# Minibinder edits at the interface with TssJ

The target is the type VI secretion system lipoprotein TssJ from Gammaproteobacteria.

Target sequence: MFQSVTRLSCVVFLCATAFGCCTPLEPKPDAVGVAIPKIIIDGEILVSENTNPDQHGYPSPVTIRIYQLKSDDDFRNADFLTLRNNDERVLGADLVFKEEMDVYPGTRFPFDREWDRTARYLGIMAVFRDKENAKWRDLVELPREEIFPIVVKIEGSSMSIWRESKGI

Starting binder sequence: QEEEIEEEVADYEELQERLREIFEEAANDPDARIERIRPIVEDGVVEGYELRFRGKTLRIHFLGPERRRQ

Structure prediction before any mutation:
């Protein structure tokens, strides 16, 4: 079996059969900054039927913003209006990627995303009608794992990020 | 009934506007409840919604960039 040769392909980089001529060519190792492996959020968003009630108690759509961030301090310390109206300025260099969507009462849907490994946090804000009593912000630290299972639960005037933990 | 009604919108922003109108209409008319709303998901991306509203099934969606080009 030629496994020694094959395993020596790492060692055999110096092999005569590797007649360096391999290099005469196109394989120019100028691929500095080879694409950084991305992490995958493997998620689901669950929006309860009683989400974001209006003044008559009727549920209504919610706008959410999903942030991939380098650090958590500015996101966690900003007040609601500052994030709603000036998030890019407030987050500055911490903001790696931003996404905005509406979610609707009584829906559930997959939320699968690749995200930049330079992001260390996943932050979410929700624009609820009842801003005084709402849990409109949550944030989780991104792990080193390549797949990060989460559930985003939106119910009433509350949004929270849960790590899907069910032991398989 | 009875029939399914398909509405094509230009993009996600128009989808949002259309659904907000439907939810606002439902909020102002207690007899116009929204039932069985489900997202239309293509490759992990929401491209529309299917819902029952005023006795009809509505499919409100947009085509992805590839399909919209031609």
């Amino acid at each position: 079996m030629f496994q020694s040769v094959t395993r020596l392909s790492c060692v055999v980089f110096l092999c005569a059969t590797a007649f360096g001529c391999c290099t005469p060519l196109e394989p120019k190792p100028d691929a500095v900054g080879v694409a950084i492996p991305k992490i995958i959020i493997d998620g689901e968003i669950l929006v309860s039927e009683n989400t974001n009630p209006d003044q008559h108690g009727y549920p209504s759509p919610v706008t959410i913003r999903i942030y991939q961030l380098k650090s958590d301090d500015d996101f966690r310390n900003a007040d609601f209006l500052t994030l709603r109206n000036n998030d890019e300025r407030v987050l500055g260099a911490d903001l790696v990627f931003k996404e905005e969507m509406d979610v609707y009462p009584g829906t559930r849907f997959p939320f699968d995303r690749e995200w930049d490994r330079t992001a260390r946090y996943l932050g979410i804000m929700a624009v609820f009608r009842d801003k005084e009593n709402a849990k409109w912000r949550d944030l989780v630290e991104l792990p080193r794992e390549e797949i990060f299972p989460i559930v985003v639960k939106i119910e009433g005037s509350s949004m929270s990020i849960w790590r899907e933990s069910k032991g398989i | 009934q009875e029939e399914e009604i398909e509405e094509e919108v230009a993009d996600y922003e128009e989808l949002q506007e259309r659904l907000r109108e439907i939810f606002e209409e439902a909020a102002n008319d207690p007899d116009a409840r929204i039932e069985r709303i489900r997202p239309i998901v293509e490759d992990g991306v929401v491209e529309g919604y299917e819902l029952r509203f005023r006795g009809k099934t509505l499919r409100i969606h947009f085509l992805g960039p590839e399909r919209r080009r031609q």

All structures and binding outcomes here are computed predictions, with no affinity measurements behind them.

## The binder's position 37 loop and first helix

Trial 1 makes the binder loop edit Ile37Leu, which is predicted to improve binding greatly and becomes the incumbent, the design on which further edits are made. Both side chains rest against target Tyr104 and Thr107, so the contacts do not explain the gain. Leucine branches farther from the backbone and may fit the loop more comfortably.

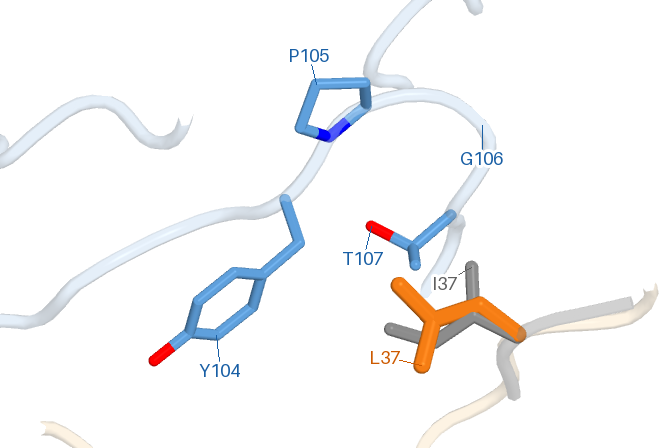
Ile37Leu near target Tyr104 and Thr107, with the old side chain gray, the new one orange and target residues blue. Here and below, any dashes link polar atoms that lie close in one sampled model; the text follows the consensus of the predictions, so the two can differ.

Trial 2, Gln16Asp in the first helix, ranks far worse than the incumbent. Glutamine lies against target Asp102, whereas aspartate touches and hydrogen-bonds to target Tyr104 in a shifted pose. Binder Tyr12 gains target Phe109 and Pro110, and binder Arg33 reaches target Tyr58. However, binder Leu37 and Tyr49 leave target Tyr104, and binder Arg20 loses its hydrogen bond to target Thr63. These losses may outweigh the gains.

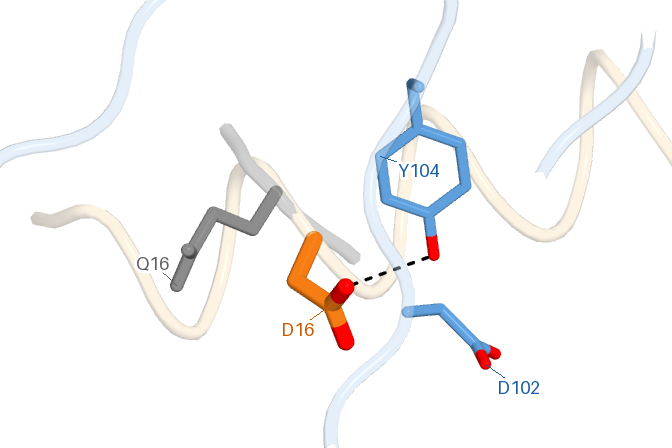
Gln16Asp near target Asp102 and Tyr104, with the old binder laid onto the new pose.

Trial 3 combines Leu19Lys and Leu37Glu and is predicted to be strongly deleterious. No reliable binding pose emerges. In the incumbent, both leucines, one in the helix and one in the loop, contact target Tyr104. Charged groups probably suit this aromatic surface poorly, although the two effects cannot be separated.

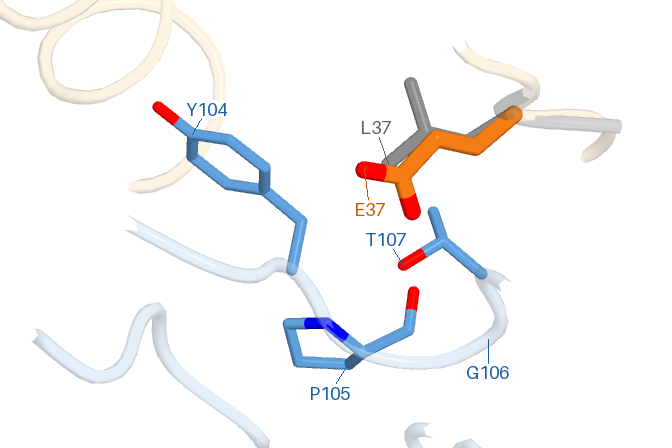
Leu37Glu near target Tyr104 and Thr107, laid onto the earlier design's pose.

In trial 4, Gln16Val is predicted to impair binding severely. The variant cannot be placed on the target with confidence. Valine lacks the polar reach of glutamine beside target Asp102 and is less favorable in a helix, and either could matter.

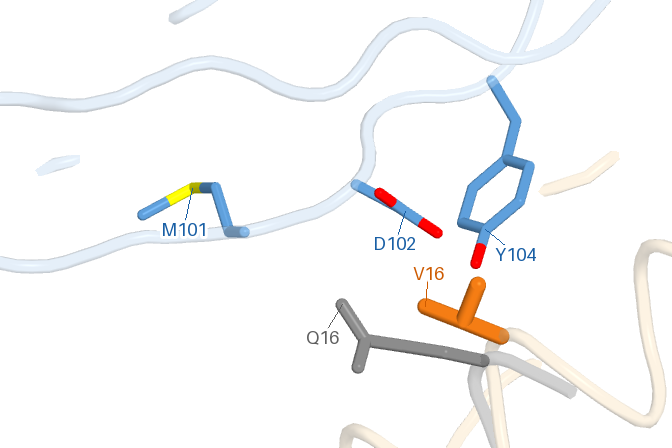
Gln16Val near target Asp102 and Tyr104, laid onto the earlier design's pose.

Trial 5 pairs Tyr12Arg with Gln16Asp, ranks better and becomes the incumbent. Tyr12 only grazes target Met101 and Asp102, while arginine hydrogen-bonds to the backbone of that aspartate. Binder Asp16 hydrogen-bonds to target Tyr104 and lies against target Asp102 despite their like charges, and binder Leu37 loses contact with target Tyr104.

Since Gln16Asp alone ranks far worse, Arg12 makes the difference in this background. One helical turn from Asp16, its positive charge may offset the repulsion between the aspartates. Tyr12Arg is not tested alone, so whether Asp16 adds anything is unknown.

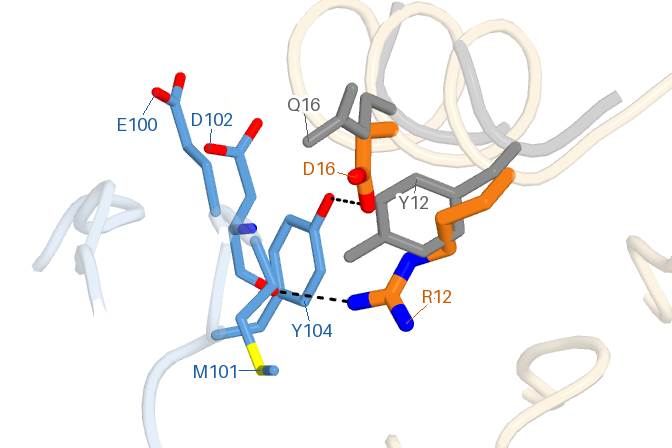
Tyr12Arg and Gln16Asp near target Met101, Asp102 and Tyr104.

## Contacts with the target's prolines and aromatic rings

Trial 6, Val41Asn in the binder's second strand, ranks worse than the incumbent, which is retained. Both residues touch target Pro110. The proline ring offers an amide no side-chain hydrogen bond, so nonpolar valine is plausibly the better partner, and it also suits a strand better.

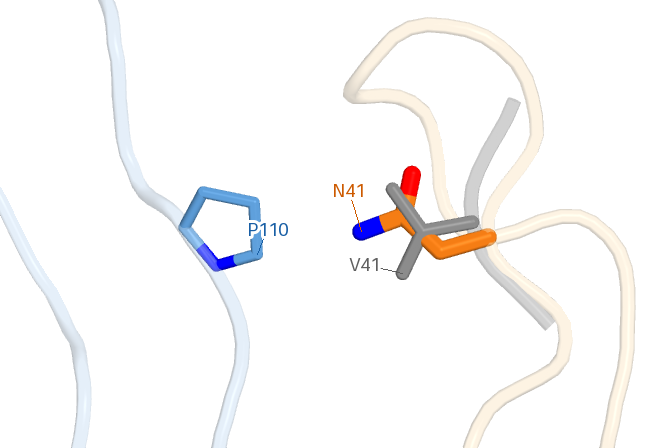
Val41Asn beside target Pro110.

The loop edit Ile34Leu, in trial 7, is predicted to be highly deleterious. It leaves the binding pose uncertain. Ile34 makes only marginal contact with target Tyr58, which hardly explains so large an effect, and its shape may matter within the binder itself. The same exchange that is favored at position 37 is disfavored here.

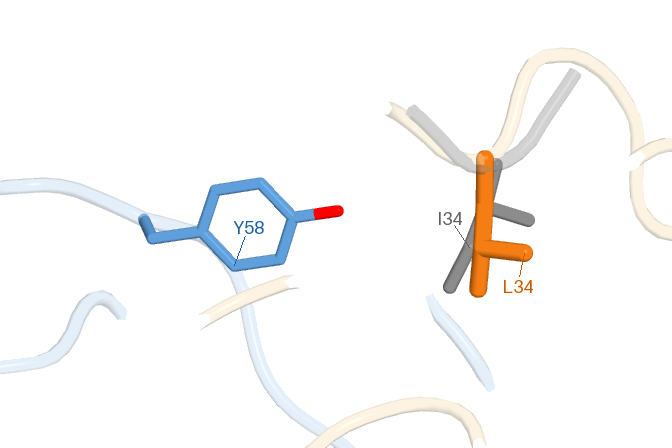
Ile34Leu near target Tyr58, laid onto the earlier design's pose.

Trial 8 introduces Leu19Lys and Phe23Ile and ranks far worse. The prediction settles on no dependable pose. In the incumbent's helix, Leu19 meets target Tyr104, and Phe23 spans target Pro61, Tyr104 and Pro105. Adding a charge while removing a broad ring probably disrupts this nonpolar cluster, though neither edit is isolated.

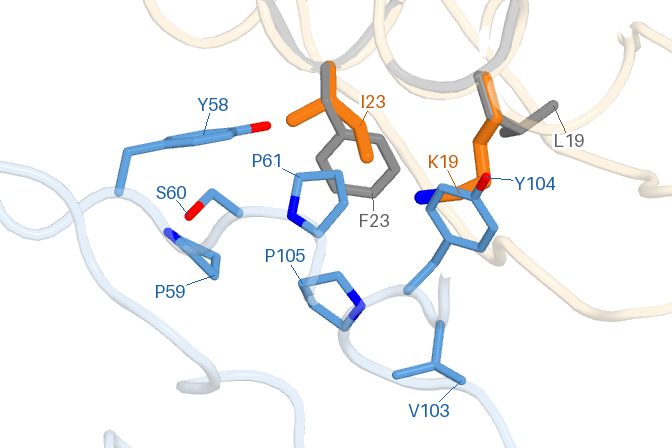
Leu19Lys and Phe23Ile near target Pro61, Tyr104 and Pro105, laid onto the earlier design's pose.

Together, Arg12Lys and Arg20Gly are predicted to impair binding in trial 9. Lys12 keeps the charge but loses the backbone hydrogen bond, merely brushing target Met101 and Asp102. Arg20, also in the helix, touches target Pro61, hydrogen-bonds to Thr63 and forms a salt bridge with Asp102, whereas glycine makes no persistent contact. Either loss could contribute.

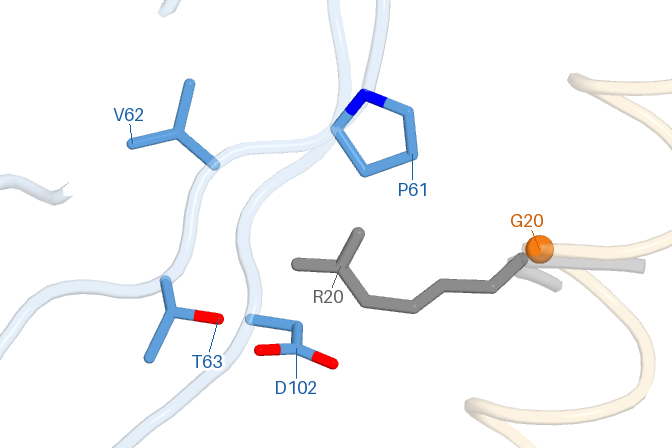
Arg20Gly near target Pro61, Thr63 and Asp102.

Trial 10 makes Val46Trp in the third strand, and the variant ranks far worse. No trustworthy pose is obtained. Valine already contacts target Phe109, and the much larger indole may not fit the space between the two proteins.

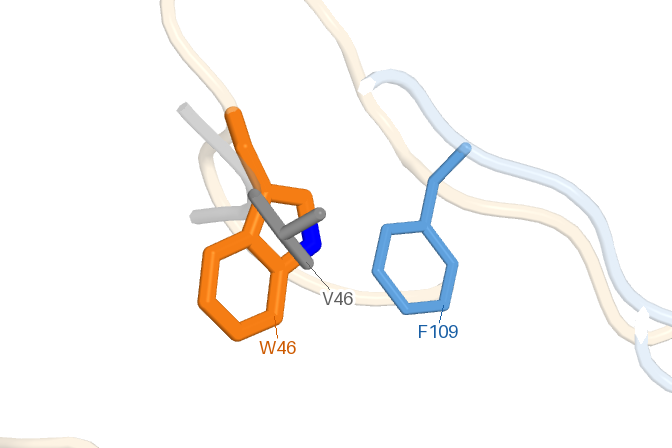
Val46Trp beside target Phe109, laid onto the earlier design's pose.

## The helix face and neighboring binder positions

In trial 11, Asp16Tyr is predicted to be strongly deleterious. Its position on the target is unresolved. The edit removes the like charge beside target Asp102, but also the carboxylate that hydrogen-bonds to target Tyr104. Together with Gln16Val, this suggests that position 16 prefers a polar, nonaromatic side chain.

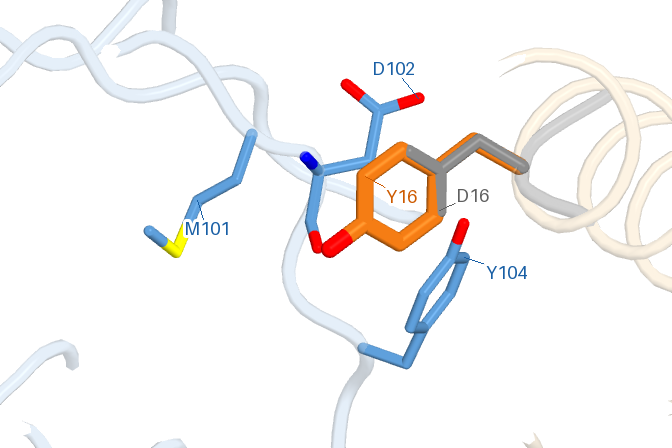
Asp16Tyr near target Asp102 and Tyr104, laid onto the earlier design's pose.

Leu19Met with Arg20Leu, in trial 12, ranks far below the incumbent. Methionine preserves the contact with target Tyr104. Leu20 still touches target Pro61 but can form neither the hydrogen bond to Thr63 nor the salt bridge to Asp102. Those polar losses are the visible change, although a cost from methionine is not excluded.

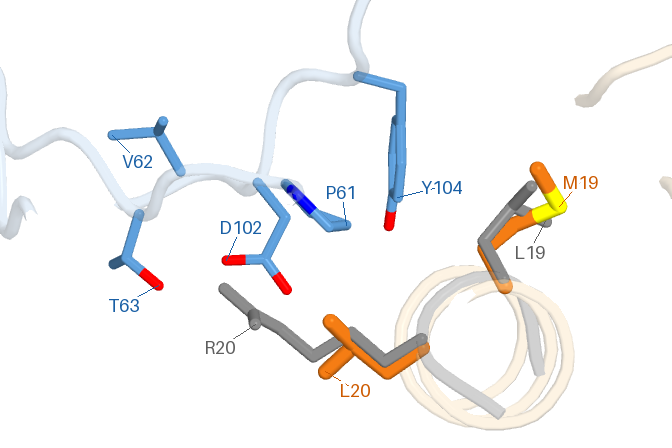
Leu19Met and Arg20Leu near target Pro61, Thr63, Asp102 and Tyr104.

Trial 13 combines Ala26Ser and Tyr49His and is predicted to impair binding greatly. The modelled arrangement is unreliable. In the incumbent, Ala26 in the helix sits against target Tyr58, and Tyr49 in the third strand against target Tyr104. Both edits make a partner of an aromatic ring more polar, which may weaken the packing at either site.

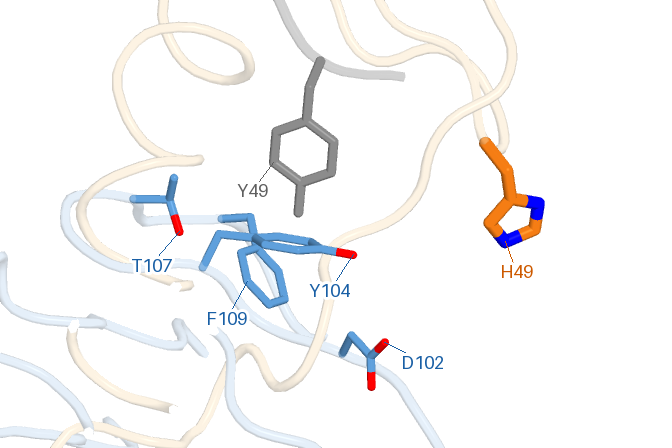
Tyr49His near target Tyr104, Thr107 and Phe109, laid onto the earlier design's pose.

Trial 14, Arg20Tyr with Gly44Ile, ranks much worse. It yields no credible pose. Tyrosine cannot replace the salt bridge to target Asp102. Gly44 lies in a binder loop just within reach of target Pro110, where a branched side chain could crowd the target or strain the turn.

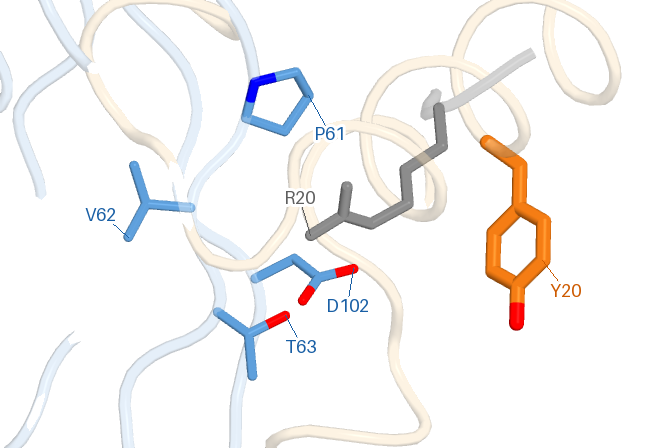
Arg20Tyr near target Pro61, Thr63 and Asp102, laid onto the earlier design's pose.

The single edit Phe23Leu, in trial 15, is predicted to be severely deleterious. Confidence in the pose is lost even though the side chain remains nonpolar. Hydrophobicity alone therefore seems insufficient, and the flat ring probably covers target Pro61, Tyr104 and Pro105 in a way that leucine cannot.

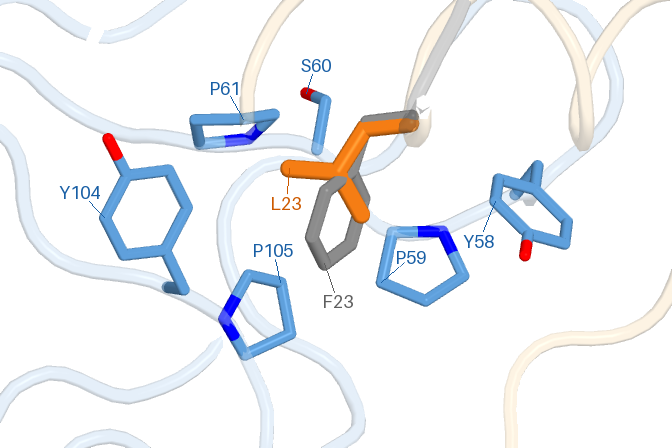
Phe23Leu near target Pro61, Tyr104 and Pro105, laid onto the earlier design's pose.

Trial 16 makes Arg12Tyr and Arg20Lys and ranks far worse. Tyr12 has no lasting target contact. Lys20 keeps the salt bridge to target Asp102 but loses target Pro61 and Thr63. Restoring tyrosine also recreates the Tyr12 and Asp16 pairing of trial 2, so the decline cannot be assigned to lysine alone.

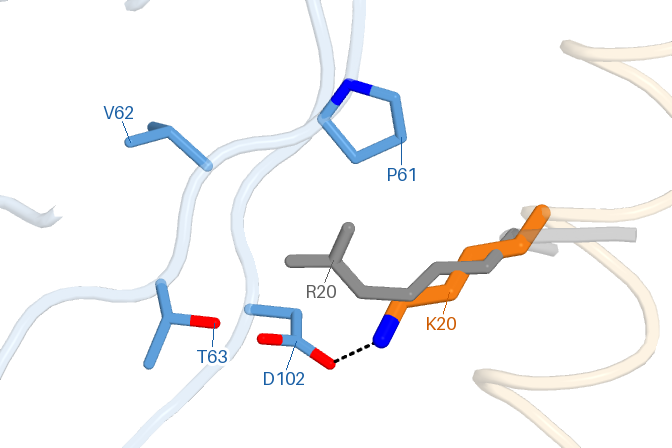
Arg20Lys near target Pro61, Thr63 and Asp102.

In trial 17, Phe23Met with Gly44Arg is predicted to impair binding sharply. No well-supported pose is found. Flexible methionine lacks the ring that lies across target Pro61, Tyr104 and Pro105, consistent with the other replacements of Phe23. Arginine also adds bulk and charge near target Pro110, and its share is unknown.

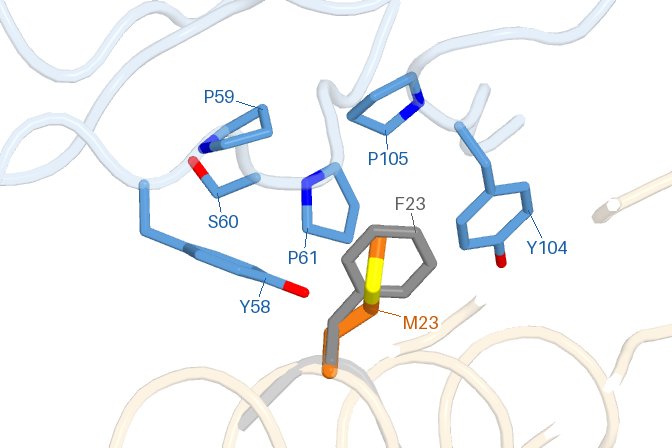
Phe23Met near target Pro61, Tyr104 and Pro105, laid onto the earlier design's pose.

Arg20Gln and Tyr49Trp, combined in trial 18, rank far worse. The prediction cannot place this variant reliably. Glutamine can form hydrogen bonds but has no charge to pair with target Asp102, while tryptophan may be too large beside target Tyr104.

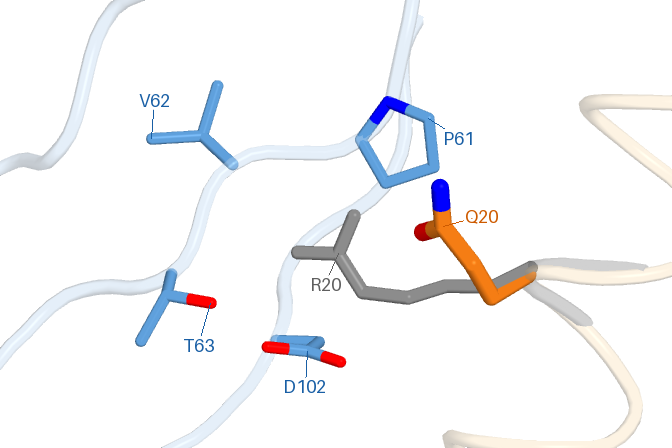
Arg20Gln near target Pro61, Thr63 and Asp102, laid onto the earlier design's pose.

Trial 19 pairs Ala26Ile with Val41Ile and is predicted to be strongly deleterious. The binder adopts a different pose. Position 26 leaves target Tyr58 and only skims Thr107, while position 41 moves from target Pro110 to Phe97. Added bulk at either site may prevent the original fit.

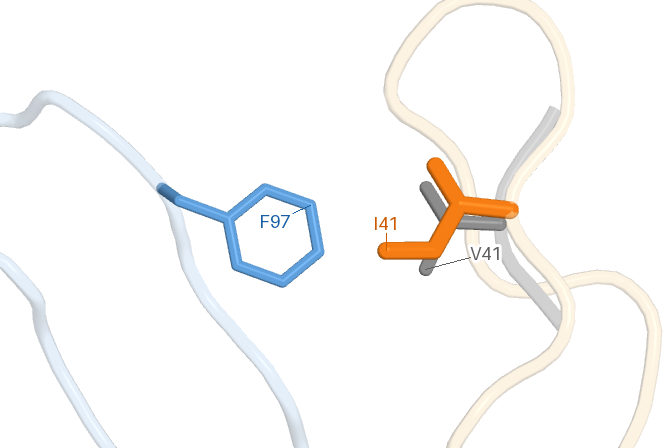
Val41Ile near target Phe97, with the old binder laid onto the new pose.

## The interface as a whole

The best design is the incumbent from trial 5, carrying Tyr12Arg, Gln16Asp and Ile37Leu. It ranks far better than the start, and its interface is predicted with confidence.

Final binder sequence: QEEEIEEEVADREELDERLREIFEEAANDPDARIERLRPIVEDGVVEGYELRFRGKTLRIHFLGPERRRQ

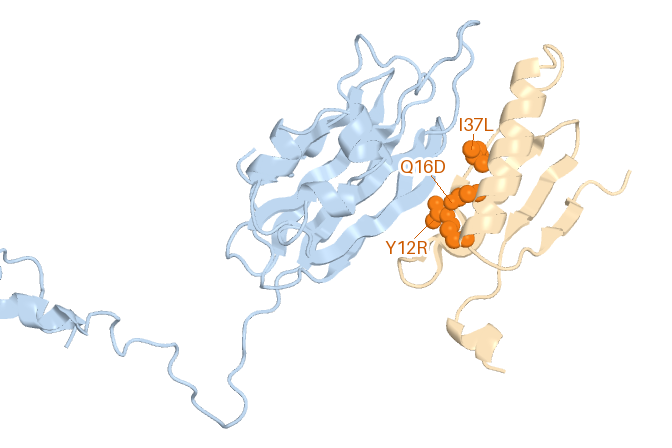
The final complex, with the target pale blue, the binder pale orange and side chains that differ from the start as orange spheres.

The predictions favor a nonpolar cluster around target Tyr104, built from binder Leu19, Phe23 and Tyr49, with the Phe23 ring extending over target Pro61 and Pro105. Binder Leu37 and Pro39 cover target Thr107. Compact nonpolar residues complete the surface, with binder Ala26 and Ala27 against target Tyr58, Val41 against Pro110 and Val46 against Phe109.

Around target Asp102, the predictions favor arginine at binder positions 12 and 20, the first bonding to its backbone and the second pairing with its charge while also reaching target Thr63. Position 16 appears to need a polar side chain, with aspartate favored only alongside Arg12.

They argue against replacing Phe23 or Ile34, enlarging Val46 to tryptophan, or making Val41 polar. On evidence from combined edits only, they also disfavor charges at positions 19 and 37, and replacement of Arg20, Ala26, Gly44 or Tyr49.